Biochemist: The target is a CarD-like/TRCF RNAP-interacting domain-containing protein from Chloroflexota.

Target sequence: MEFKTGDWVVHCVHGLGQVQALEERVMDKRSVLYYAVQLADLTIWVPANEDGKNRLRRPTDETGFQELLATLAKPAEPLPADRRQRSLQLLDLMKDGSSESLCRVVRDLRAYRQTRTWNEYDHELLRRAQKLLVGEWSFIRSLSLVEAEAELNGSLAPRMG

Starting minibinder: NSEEEEEELEELGEFAKEFLNSYAKENGIDKFSVKEVMISDDGRYPTIVIRKDPSATEEELEELFAIFLALLRR

All structures and binding changes here are computed, and none has been checked by measurement.

What happens when the binder takes I50→A together with E62→S?

Structural biologist: A large predicted gain, making this mutant the reference. In strand 2, A50 keeps the backbone hydrogen bond to target T43 but gives up isoleucine's contact with target W45, which binder K52 now touches. In helix 2, S62 hydrogen-bonds to target R25, where glutamate had no steady partner. Either swap could be responsible.

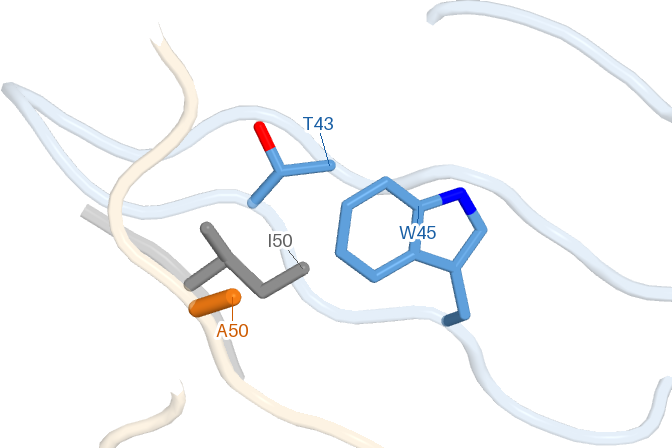
I50→A beside target T43 and W45, with the old side chain gray, the new one orange and target residues blue. Dashes in these pictures mark polar contacts in a single prediction; the text counts only contacts that most of the models share.

Biochemist: And E58→Q, in helix 2?

Structural biologist: Predicted binding is unchanged, so the reference stays. E58 forms a salt bridge with target R25 but lies near the like-charged E23. Neutral glutamine only grazes target Q20, A21 and E23, so the lost attraction and repulsion may cancel.

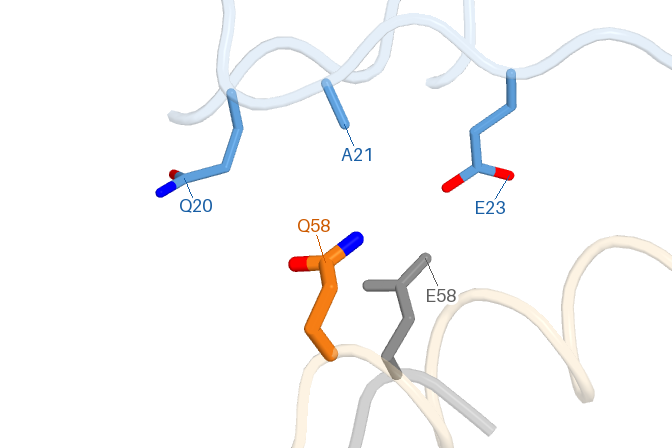
E58→Q near target Q20, A21 and E23, with the old binder overlaid on the new pose.

Biochemist: What about I48→M, in strand 2?

Structural biologist: Predicted binding is improved, and this becomes the reference. Both residues pair with the backbone of target W45 and lie against its ring, which flexible, unbranched methionine may fit better. Binder L69 also gains contact with target Y34, while P46 loses target M27.

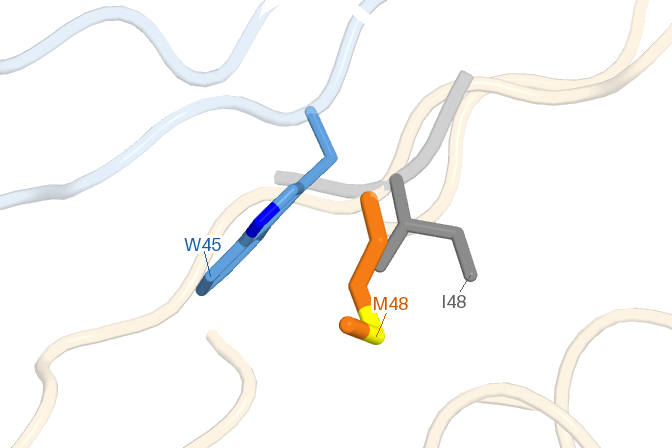
I48→M beside target W45.

Biochemist: How do R44→S and P46→M fare, in the loop before that strand?

Structural biologist: The calculation disfavors them. S44 loses arginine's contacts with target E50 and K53, while M46 keeps the backbone hydrogen bond to target Y34. Binder Y45 also leaves target V32. Lost contacts or a looser loop could be the cause.

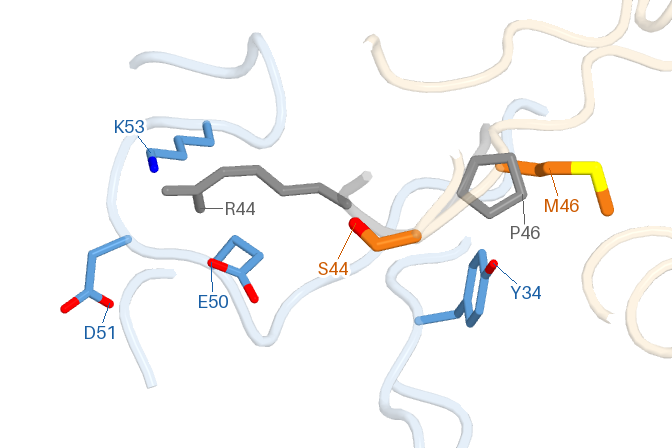
R44→S and P46→M with target Y34, E50, D51 and K53.

Biochemist: What of E36→T in strand 1 with L69→Y in helix 2?

Structural biologist: That is a predicted loss. The shorter T36 only brushes target H14, to which glutamate hydrogen-bonded. Y69 keeps leucine's contact with target M27 but trades Y34 for D28. I can't separate the two effects.

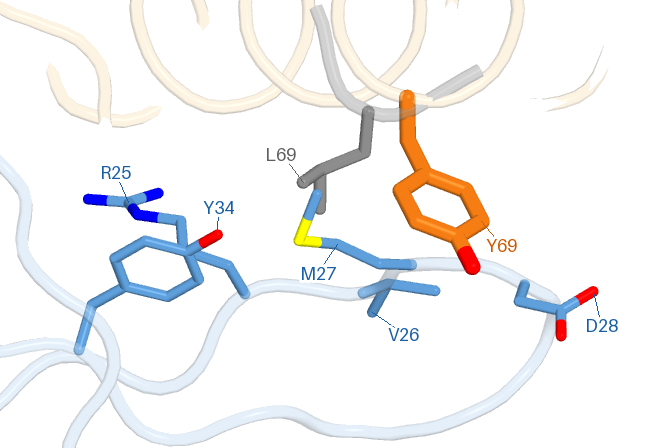
L69→Y with target R25, V26, M27, D28 and Y34.

Biochemist: And K52→N, in strand 2?

Structural biologist: It is predicted to bind far more weakly. Lysine's long chain rests against target W45, whereas asparagine makes hydrogen bonds with target Q38, D41 and T43. The pose shifts, and binder E58 and L61 both lose target R25. The new bonds apparently don't repay that disruption.

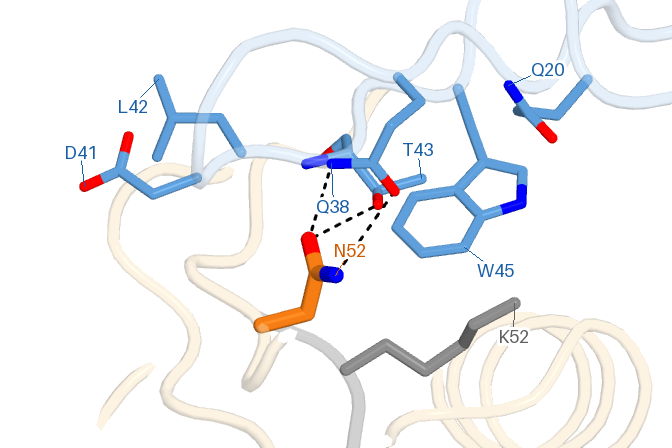
K52→N with target Q20, Q38, D41, L42, T43 and W45.

Biochemist: What does T47→Y do in the same strand?

Structural biologist: Predicted binding is greatly reduced. Threonine only skims target residues I44 to P47, while tyrosine presses against V46. Binder M38 loses target H11, L69 loses target Y34, and binder D42 approaches the like-charged target E50. The ring may be too bulky here.

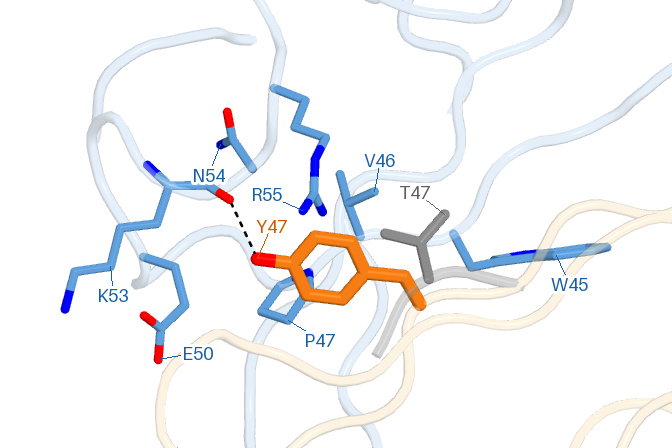
T47→Y with target W45, V46, P47, E50, K53, N54 and R55.

Biochemist: Suppose K52→I is combined with E58→Q?

Structural biologist: The mutant is predicted to bind more weakly. I52 still touches target W45, and Q58 exchanges the R25 salt bridge for a hydrogen bond to target E23. Binder L61 loses both R25 and W45. E58→Q alone made no difference on the earlier reference, so I suspect the isoleucine.

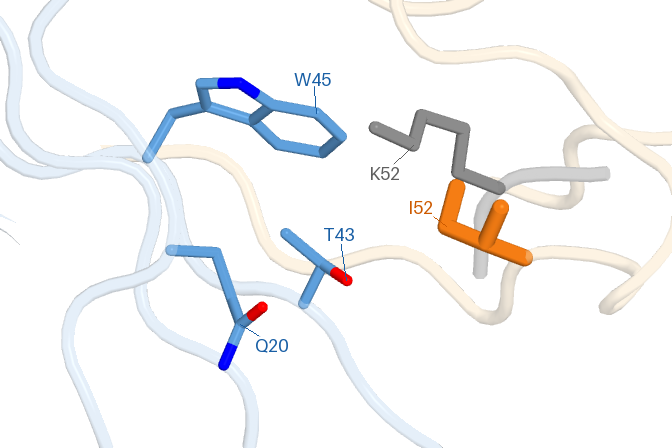
K52→I with target Q20, T43 and W45.

Biochemist: What about A50→L?

Structural biologist: A predicted loss. Like alanine in the current reference, leucine bonds to the backbone of target T43 and touches W45. But binder M48 and K52 both lose W45, suggesting that leucine crowds out its neighbors.

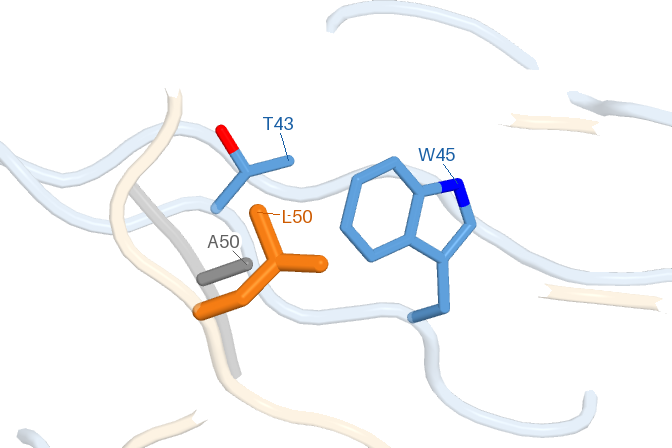
A50→L beside target T43 and W45.

Biochemist: And A50→V?

Structural biologist: It too is disfavored by the calculation. Valine keeps the same contacts, but K52 again leaves target W45, and binder R44 nears the like-charged target R30. Even modest extra bulk seems costly, which suggests alanine contributed to the first mutant's gain.

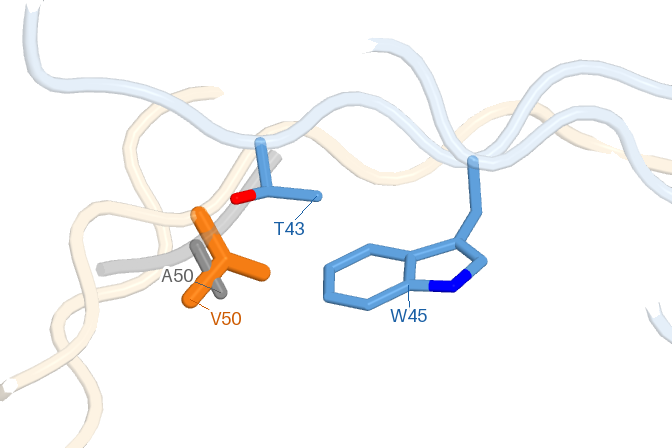
A50→V beside target T43 and W45.

Biochemist: How does L69→N fare?

Structural biologist: Predicted binding holds level, and the reference stays. Asparagine keeps target M27 and loses Y34, but hydrogen-bonds to the backbone of target V26 and D28. Binder P46, F65 and F68 also reach M27, which may help compensate.

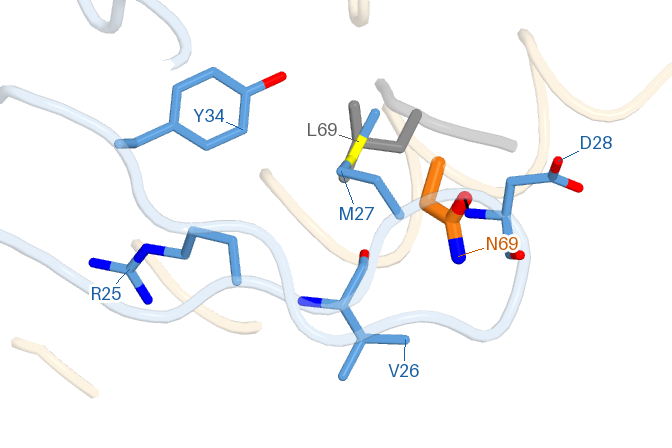
L69→N with target R25, V26, M27, D28 and Y34.

Biochemist: What about V49→T in strand 2 with R73→N near the C-terminus?

Structural biologist: Predicted binding is reduced. V49 nestles among target H14, L42 and I44; threonine adds a hydrogen bond to H14 but loses I44. N73 touches target M27 in place of arginine's salt bridge to D28. Either a hydroxyl in a largely nonpolar site or the missing charge pair could explain it.

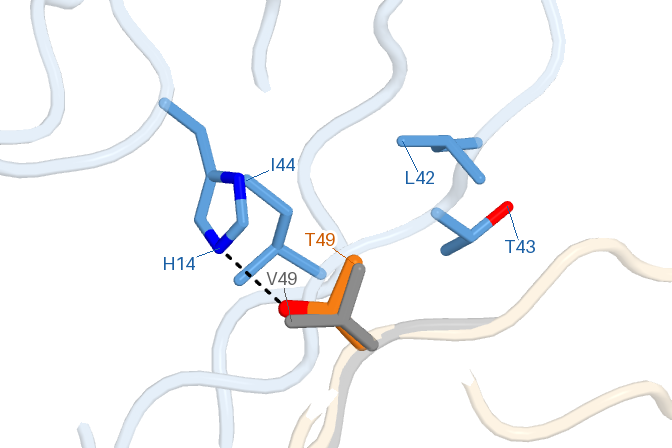
V49→T with target H14, L42, T43 and I44.

Biochemist: And P46→F?

Structural biologist: The calculation disfavors it. Phenylalanine keeps the backbone bond to target Y34 and adds contact with M27, yet binder L69 loses Y34 and M38 loses target H11. Proline's rigidity may matter more than the added surface.

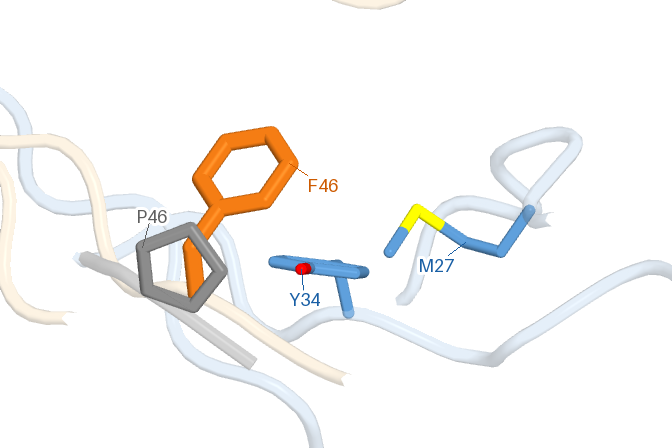
P46→F with target M27 and Y34.

Biochemist: What comes of V49→N with L69→E?

Structural biologist: A large predicted loss. N49 hydrogen-bonds to target H14 but puts a polar amide against L42 and I44. E69 loses target Y34, touches V26 and M27, and bonds to the backbone of D28 and K29. Polarity at 49 is a plausible cause, though so is a negative charge near target D28.

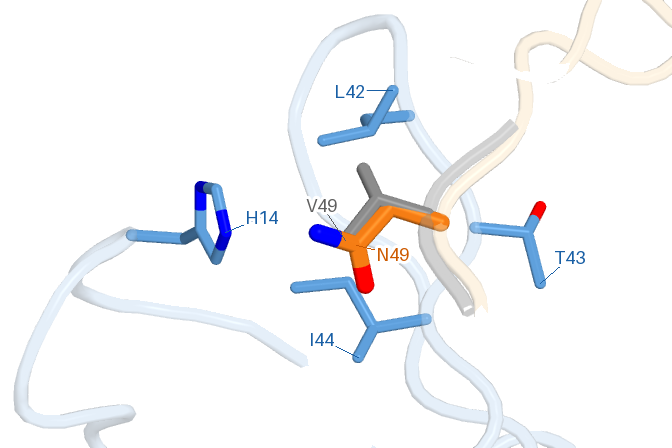
V49→N with target H14, L42, T43 and I44.

Biochemist: What about E3→Y, in helix 1?

Structural biologist: No predicted change, so the reference stands. The salt bridge to target R84 disappears, and tyrosine only glances off target L88. That charge pair seems to contribute little.

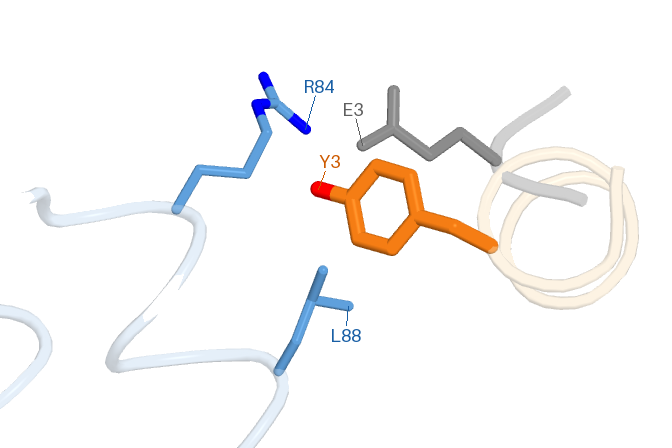
E3→Y with target R84 and L88.

Biochemist: And P46→L?

Structural biologist: It is predicted to bind more weakly. The backbone bond to target Y34 survives, but binder L69 loses that residue. Every mutant replacing this proline keeps the bond and still fares worse, consistent with proline setting the loop's shape.

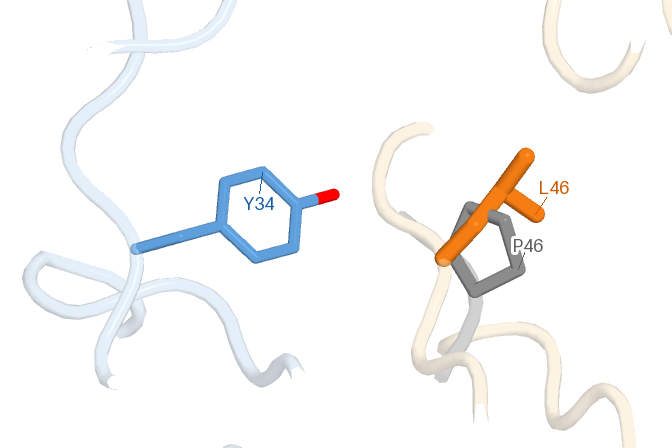
P46→L beside target Y34.

Biochemist: What does E36→D do?

Structural biologist: Predicted binding is essentially unchanged. Aspartate touches target H14 without glutamate's hydrogen bond, so that bond appears dispensable.

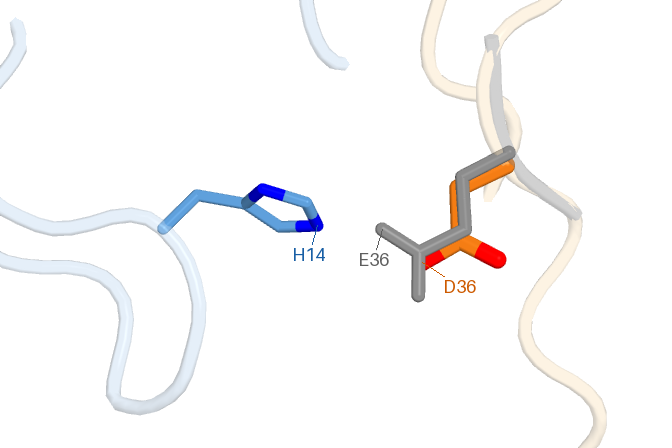
E36→D beside target H14.

Biochemist: Which design comes out best overall?

Structural biologist: The reference carrying I48→M, I50→A and E62→S. It is predicted to bind far more tightly than the start, with a confidently modelled interface.

Its sequence is: NSEEEEEELEELGEFAKEFLNSYAKENGIDKFSVKEVMISDDGRYPTMVARKDPSATEEELSELFAIFLALLRR

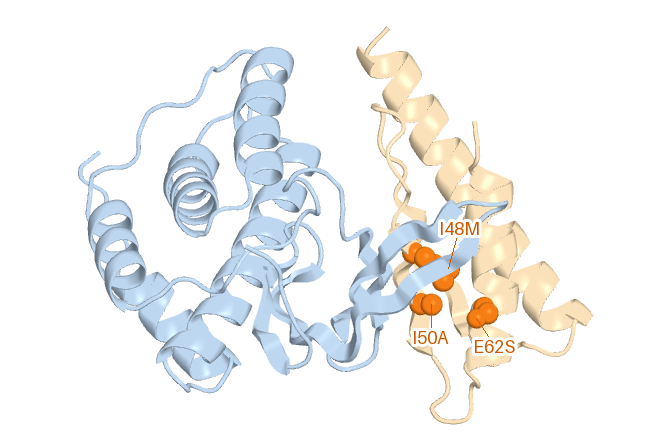
The final complex, with the target pale blue, the binder pale orange and side chains that differ from the start as orange spheres.

Biochemist: So what does this target want from a binder?

Structural biologist: The predictions favor a strand paired with the backbone of target T43 and W45, with side chains fitted around the W45 ring: flexible methionine at binder position 48, small alanine at 50 and long lysine at 52. On the strand's other face, they favor threonine over a bulky ring at 47, and probably nonpolar valine at 49 against target H14, L42 and I44. Proline is preferred at 46.

In the modelled complex, binder L61 and F65 cover target R25 and W45, and S62 hydrogen-bonds to R25. Binder M38 meets target H11, a contact missing in many disfavored mutants. Positions 3, 36, 58 and 69 each tolerate a swap without a predicted loss.

The predictions argue against enlarging 47 or 50, replacing P46 or K52, and giving up snug packing for extra hydrogen bonds.